# Designing a minibinder for a DUF6968 domain-containing protein

Target, a DUF6968 domain-containing protein: MGESLQLGSIIATRKLTFTHADASVEAVTLMIGVPVSDGADDWICPYLVKAESFQKFFRMTGVDSMQALIHTVSVLQDELSALARKHVGTFQYLDGEDLMLANPLRRSD

Starting binder: NEKEKEKEKKKEEKKKAAKEMLEILLKQKKLSPSDRSVAKEVLAELNDENIDADEVNVNFNMAFLLLEAFISKHKIDFSIEEYKKFQ

Every structure and effect on binding described here comes from a computer model's predictions, not from measurement.

## Polar and hydrophobic contacts along helices 2 and 3

Problem: Asp35, in binder helix 2, hydrogen-bonds to the target's Thr61 and lies near its Asp42. What does D35S do?

Solution: Predicted binding is improved, and this mutant becomes the parent sequence. Ser35 hydrogen-bonds to both target residues, and binder Ser32 now rests against Asp42. A small, neutral hydroxyl probably helps by replacing repulsion between carboxylates with a hydrogen bond.

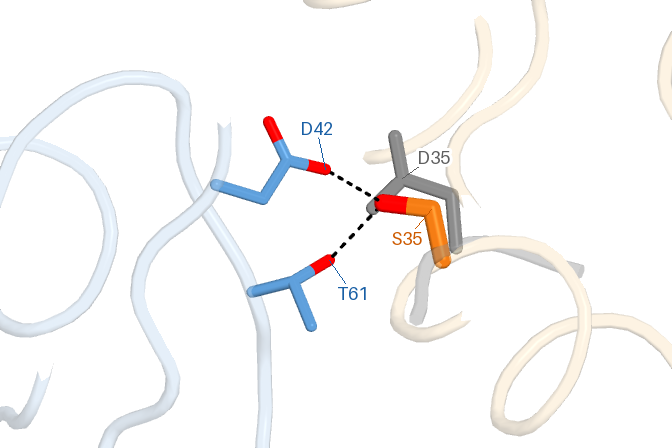
D35S beside target Asp42 and Thr61, with the old side chain in gray, the new one in orange and target residues in blue. In every panel, a dashed line is a polar contact in that particular model; the discussion ignores those that don't recur across predictions.

Problem: Asp54, in binder helix 3, touches the target's Ser81 and Ala82 and forms a salt bridge with its Arg85. How does D54Y fare?

Solution: The change is predicted to be harmless, but brings no gain and is not kept. Tyrosine touches the same residues without the salt bridge, which suggests that this charge pair is dispensable.

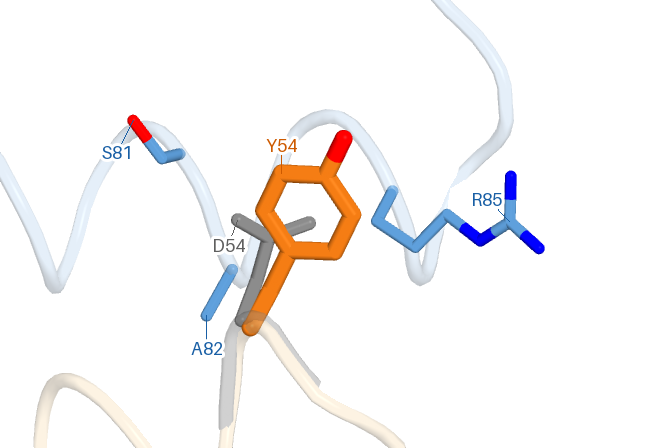
D54Y with target Ser81, Ala82 and Arg85.

Problem: Binder Glu41 touches target Phe58 and pairs with Arg59, binder Asn61 hydrogen-bonds to target Asp78, and binder Met62 lies against target Phe58, Met60 and Val75. What follows from E41W, N61D and M62V together?

Solution: Predicted binding is unchanged, so the parent sequence stays. Trp41 keeps only Phe58, Val62 keeps only Met60, and Asp61 puts a like charge near Asp78. New contacts from binder Asp61 and Gln87 to target Leu105 may offset these losses.

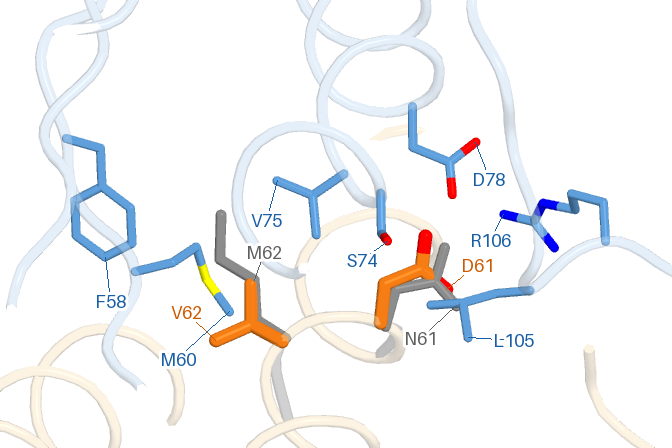
N61D and M62V among target Phe58, Met60, Val75, Asp78 and Leu105.

Problem: Binder Val38 and Glu41 both contact target Phe58 and Arg59, while binder Leu65 meets target Met60 and His71. What is the effect of V38D, E41Y and L65D?

Solution: This mutant is a far poorer predicted binder and is dropped. The model cannot place it reliably on the target. Charging two hydrophobic contact positions is a plausible cause, since burying a carboxylate strips away its water, but the changes are not tested separately.

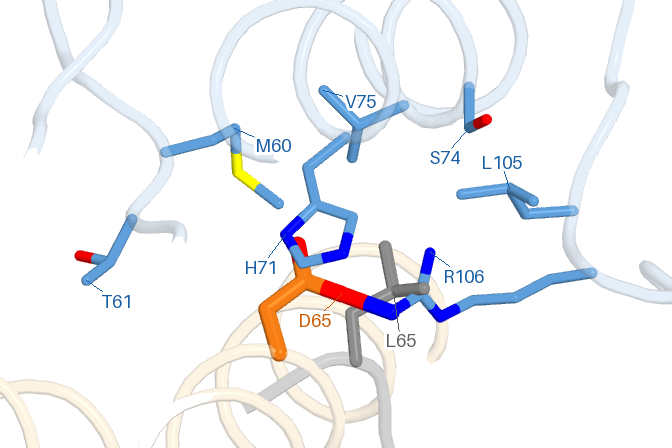
L65D near target Met60, His71 and Val75.

## Helix 3 and the loop before it

Problem: Phe64, in binder helix 3, has no consistent target contact in the parent sequence. Does F64L matter?

Solution: Predicted binding stays level, and the change is not adopted. Leu64 reaches target Arg106, but an aliphatic side chain seems to serve no better than the ring here.

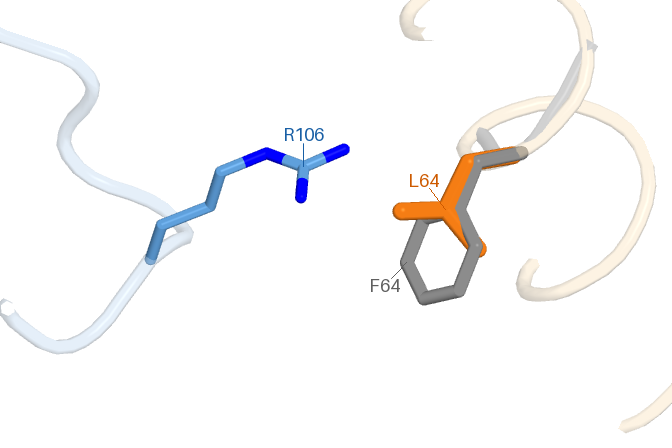
F64L beside target Arg106.

Problem: Binder Ser35 hydrogen-bonds to target Asp42 and Thr61, binder Leu65 touches target Met60 and His71, and binder Ala69 grazes target Gln67 and His71. What happens with S35E, L65D and A69N?

Solution: Predicted binding is sharply reduced, and the parent sequence stands. Glu35 loses the hydrogen bonds and returns a negative charge to the vicinity of Asp42, while Asp65 loses Met60. Either could outweigh the contacts that Asn69 gains with target Val63 and Gln67.

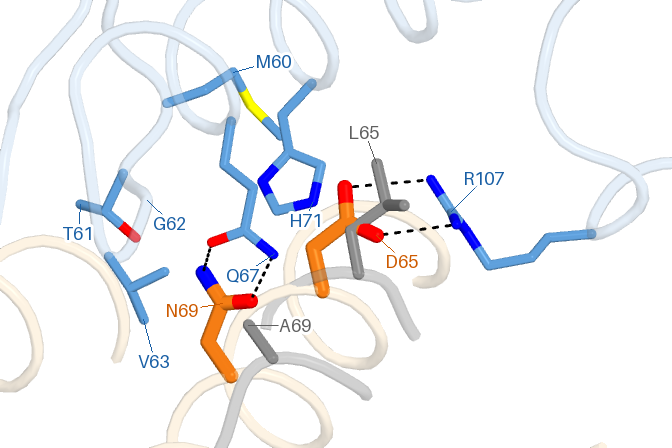
L65D and A69N with target Met60, Val63, Gln67 and His71.

Problem: Asp52, in the binder loop before helix 3, leans on target Arg85. What does D52L do?

Solution: It is predicted to be harmless, though no better, and is set aside. Leu52 touches target Arg85 and Lys86, perhaps using the hydrocarbon stems of these basic side chains in place of charge attraction.

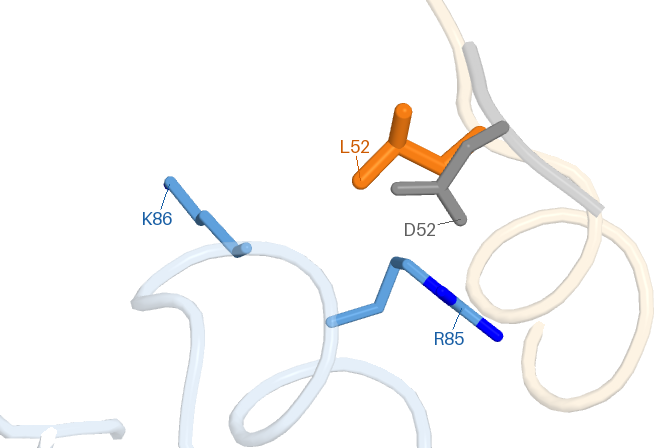
D52L with target Arg85 and Lys86.

Problem: Binder Lys14, in helix 1, has no regular target partner, binder Val58 sits against target Asp78 and Glu79, and binder Asn61 hydrogen-bonds to target Asp78. How do K14Y, V58K and N61W fare?

Solution: Predicted binding is unchanged, and none is kept. Lys58 forms a salt bridge with Glu79 but also approaches target Lys56, so attraction and repulsion may cancel. Trp61 touches target Arg106, binder Asn57 takes over the hydrogen bond to Asp78, and Tyr14 finds no partner.

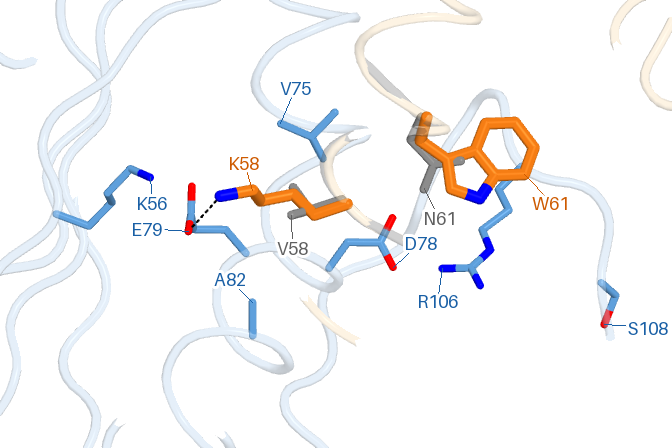
V58K and N61W with target Lys56, Asp78, Glu79 and Arg106.

## Around the target's Phe58 and Met60

Problem: Binder Val42 only brushes target Phe58, and binder Lys14 and Phe60 make no lasting target contact. What comes of K14N, V42I and F60I?

Solution: The combination is predicted to be very harmful and is discarded. The new residues' contacts are essentially the same, and although binder Val58 loses target Glu79, this hardly explains the drop. The changes may disturb the binder's own helix packing.

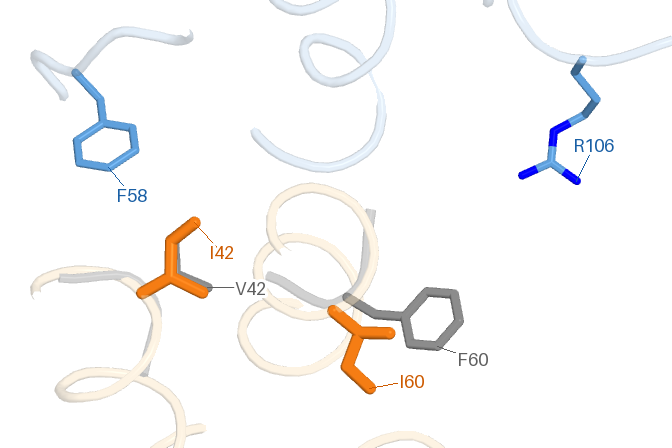
V42I and F60I with target Phe58 and Arg106.

Problem: Met62, in binder helix 3, nestles against target Phe58, Met60 and Val75. What is the result of M62Y?

Solution: Predicted binding is greatly reduced, so methionine stays. Tyr62 keeps those contacts and adds hydrogen bonds to target Tyr47 and Glu79, so lost contacts are not the explanation. Since the smaller valine is tolerated in an earlier combination, the rigid ring is probably too bulky for this hydrophobic site.

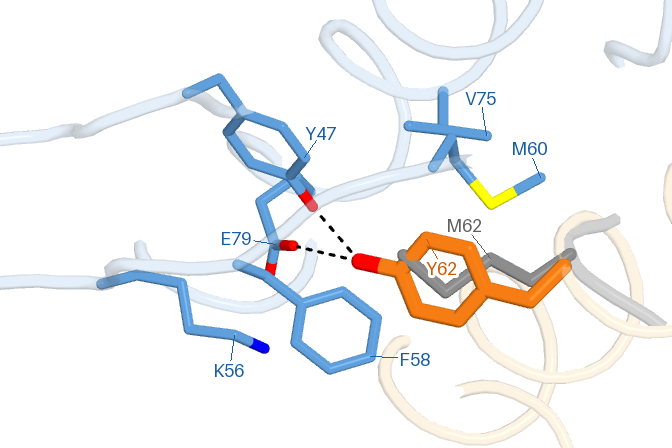
M62Y among target Tyr47, Phe58, Met60, Val75 and Glu79.

Problem: Binder Ser35 bonds to target Asp42 and Thr61, binder Asp54 pairs with target Arg85, and binder Leu66 lightly touches target Met60 and Thr61. What do S35G, D54N and L66D do?

Solution: They give a much poorer predicted binder, which is not kept. No dependable bound arrangement emerges. Tyrosine is tolerated at position 54, so suspicion falls more on glycine, which removes a hydroxyl and can loosen a helix, and on the charge placed near Met60.

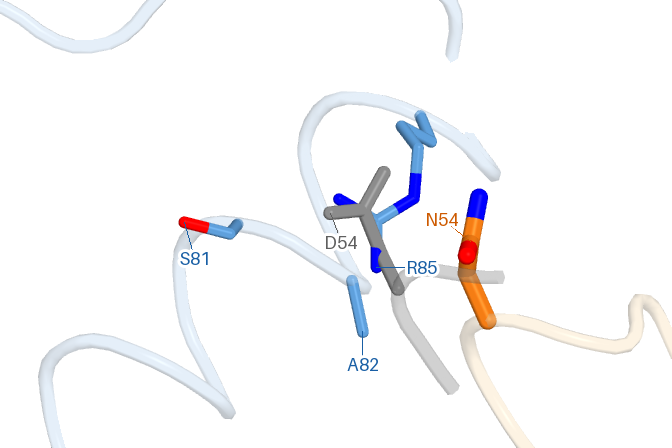
D54N with target Ser81, Ala82 and Arg85.

Problem: Binder Ser34 hydrogen-bonds to target Asp38 and touches Ile44, binder Glu41 contacts target Phe58 and Arg59, and binder Phe60 lacks a stable target contact. How do S34H, E41W and F60E fare?

Solution: Predicted binding is again strongly reduced, and the mutant is dropped. His34 loses the hydrogen bond and Trp41 the salt bridge to Arg59, though E41W is tolerated in another combination. Both mutants that replace binder Phe60 do badly, hinting that it supports the fold, but neither isolates it.

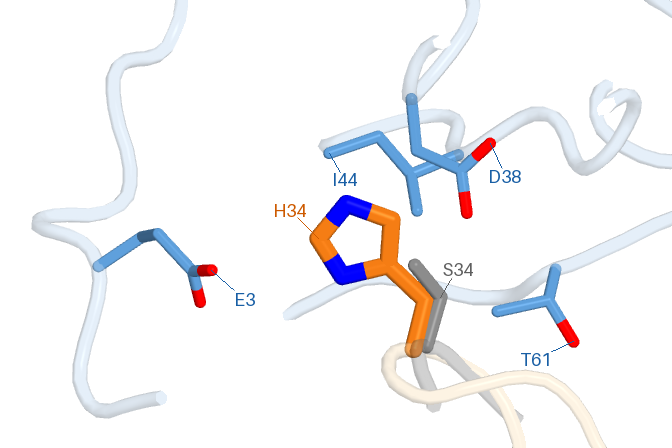
S34H with target Asp38, Ile44 and Thr61.

Problem: Binder Val38 rests on target Phe58 and Arg59, binder Asn57 skims target Asp78, and binder Leu66 skims target Met60 and Thr61. What follows from V38E, N57K and L66Y?

Solution: Together they are predicted to be very harmful, and the parent sequence remains. Lys57 gains a salt bridge to Asp78 and Tyr66 meets Met60, but Glu38 leaves Phe58 and Arg59 to hydrogen-bond with Thr61, and binder Leu65 loses Met60. The new polar bonds probably cannot repay the disrupted hydrophobic packing.

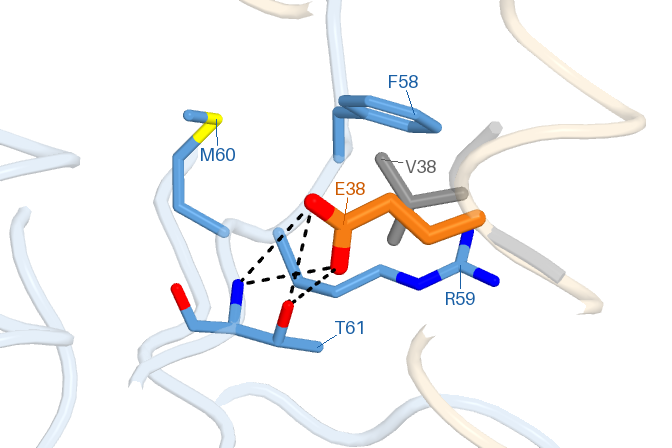
V38E with target Phe58, Arg59, Met60 and Thr61.

## Helix 3 and the margins of the interface

Problem: Binder Asp54 contacts target Ser81, Ala82 and Arg85, binder Val58 touches target Asp78 and Glu79, and binder Ser72 has no firm target partner. What is the effect of D54E, V58L and S72K?

Solution: This mutant is a better predicted binder and becomes the parent sequence, with all three changes carried forward. Glu54 and Leu58 keep the same neighbors, although the salt bridge to Arg85 disappears. Lys72 finds no partner, but binder Lys73 gains a hydrogen bond to the backbone of target Asp41. All three new residues favor helices more than the old ones, so a steadier helix 3 may be the reason, with no single change earning the credit.

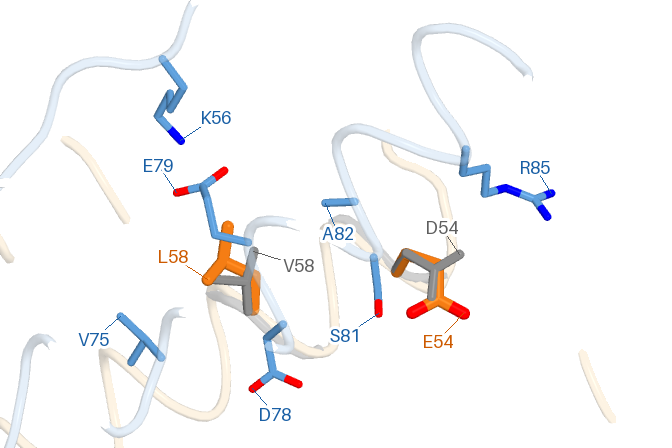
D54E and V58L with target Asp78, Glu79, Ser81, Ala82 and Arg85.

Problem: Lys3, in binder helix 1, lies away from the target. What does K3S do?

Solution: Predicted binding is unchanged, and lysine is retained. Serine makes no target contact either, as expected for a position outside the interface.

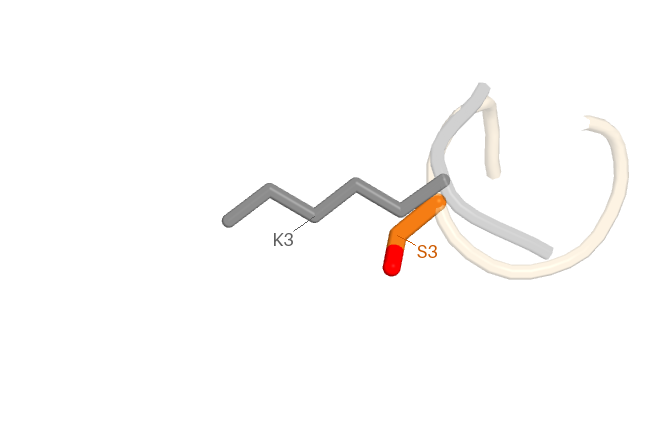
K3S, with no target residue close enough to be drawn.

Problem: Glu68, in binder helix 3, has no persistent target contact. How does E68Q fare?

Solution: The change is predicted to be harmful and is not kept. Gln68 also lacks a target partner, but binder Leu66 loses target Met60, and binder Lys73 loses its bond to the backbone of target Asp41. The effect looks indirect, perhaps through a shift of the helix.

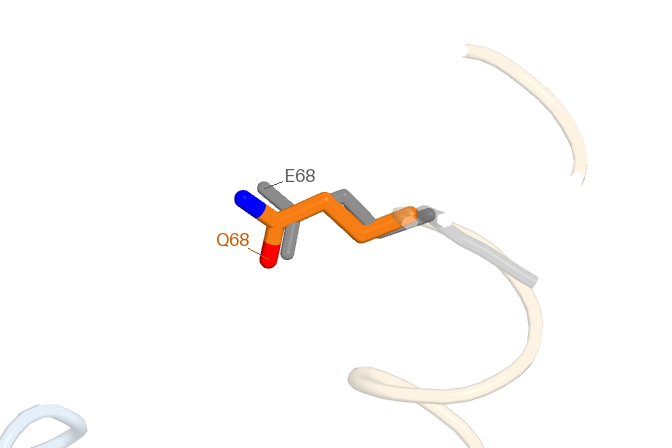
E68Q, with no target residue near enough to be shown.

Problem: Binder Leu58 lies against target Asp78 and Glu79. What happens with L58K?

Solution: Predicted binding holds steady, and leucine stays. Lys58 keeps both contacts and forms a salt bridge with Glu79, while approaching target Lys56. As with V58K, the mixed charges nearby may leave little net benefit.

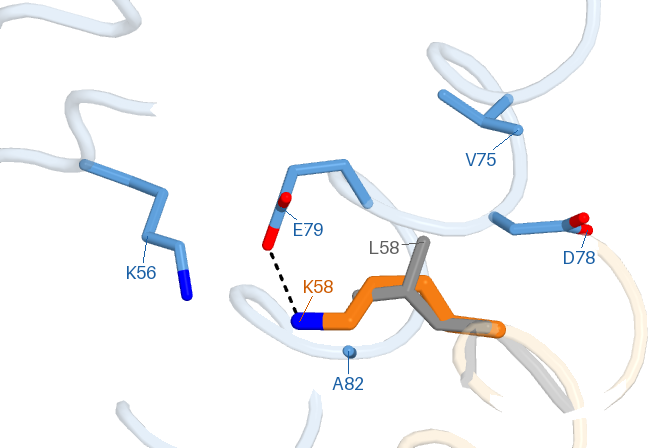
L58K with target Lys56, Asp78 and Glu79.

Problem: Binder Ser32, in the loop before helix 2, hydrogen-bonds to target Asp42, binder Ser34 contacts target Asp38 and Ile44, and binder Leu58 touches target Asp78 and Glu79. What do S32D, S34G and L58R do?

Solution: Predicted binding is reduced, so the parent sequence stands. Asp32 sets a like charge beside Asp42, which loses its hydrogen bond to binder Ser35 and its salt bridge to binder Lys73. Gly34 bonds to Asp42 through its backbone but gives up Asp38 and Ile44. Arg58 makes the same contacts as the tolerated lysine, making the serine replacements the likelier cause.

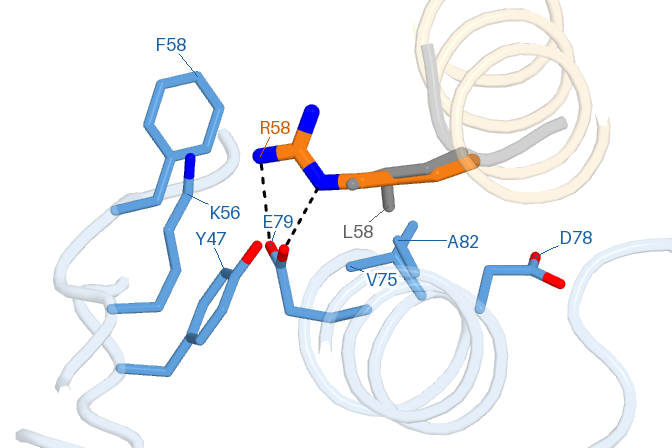
L58R with target Lys56, Asp78 and Glu79.

## The interface as a whole

The best design carries D35S, D54E, V58L and S72K. It is a far better predicted binder than the start, and its interface is modelled with confidence.

Final binder: NEKEKEKEKKKEEKKKAAKEMLEILLKQKKLSPSSRSVAKEVLAELNDENIDAEEVNLNFNMAFLLLEAFIKKHKIDFSIEEYKKFQ

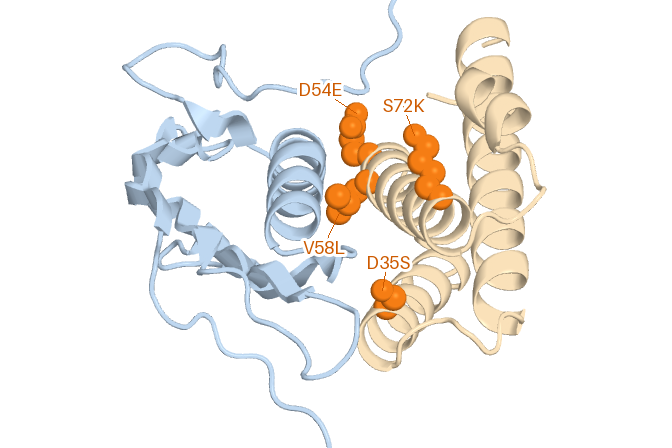
The final complex, with the target in pale blue, the binder in pale orange and side chains that differ from the start as orange spheres.

The predictions favor small, neutral hydrogen-bonding residues facing the target's acidic loop: serines at binder positions 32, 34 and 35 for target Asp38, Asp42 and Thr61. Binder Lys73 supplies a complementary charge to Asp42, and binder Ser37 and Glu41 engage target Arg59.

Against the target's Phe58, Met60, His71 and Val75, they favor aliphatic side chains of moderate size: binder Val38, Met62, Leu65 and Leu66. The target helix spanning Asp78 to Arg85 appears more permissive, accepting varied residues at binder positions 52, 54 and 58, and added salt bridges there bring no clear predicted gain.

The predictions argue against tyrosine at binder position 62 and against acids near target Asp42. Mutants with acids at binder positions 38, 65 or 66 also do badly, although always alongside other changes. Binder Glu68, and possibly Phe60, are best left in place even though neither holds the target directly.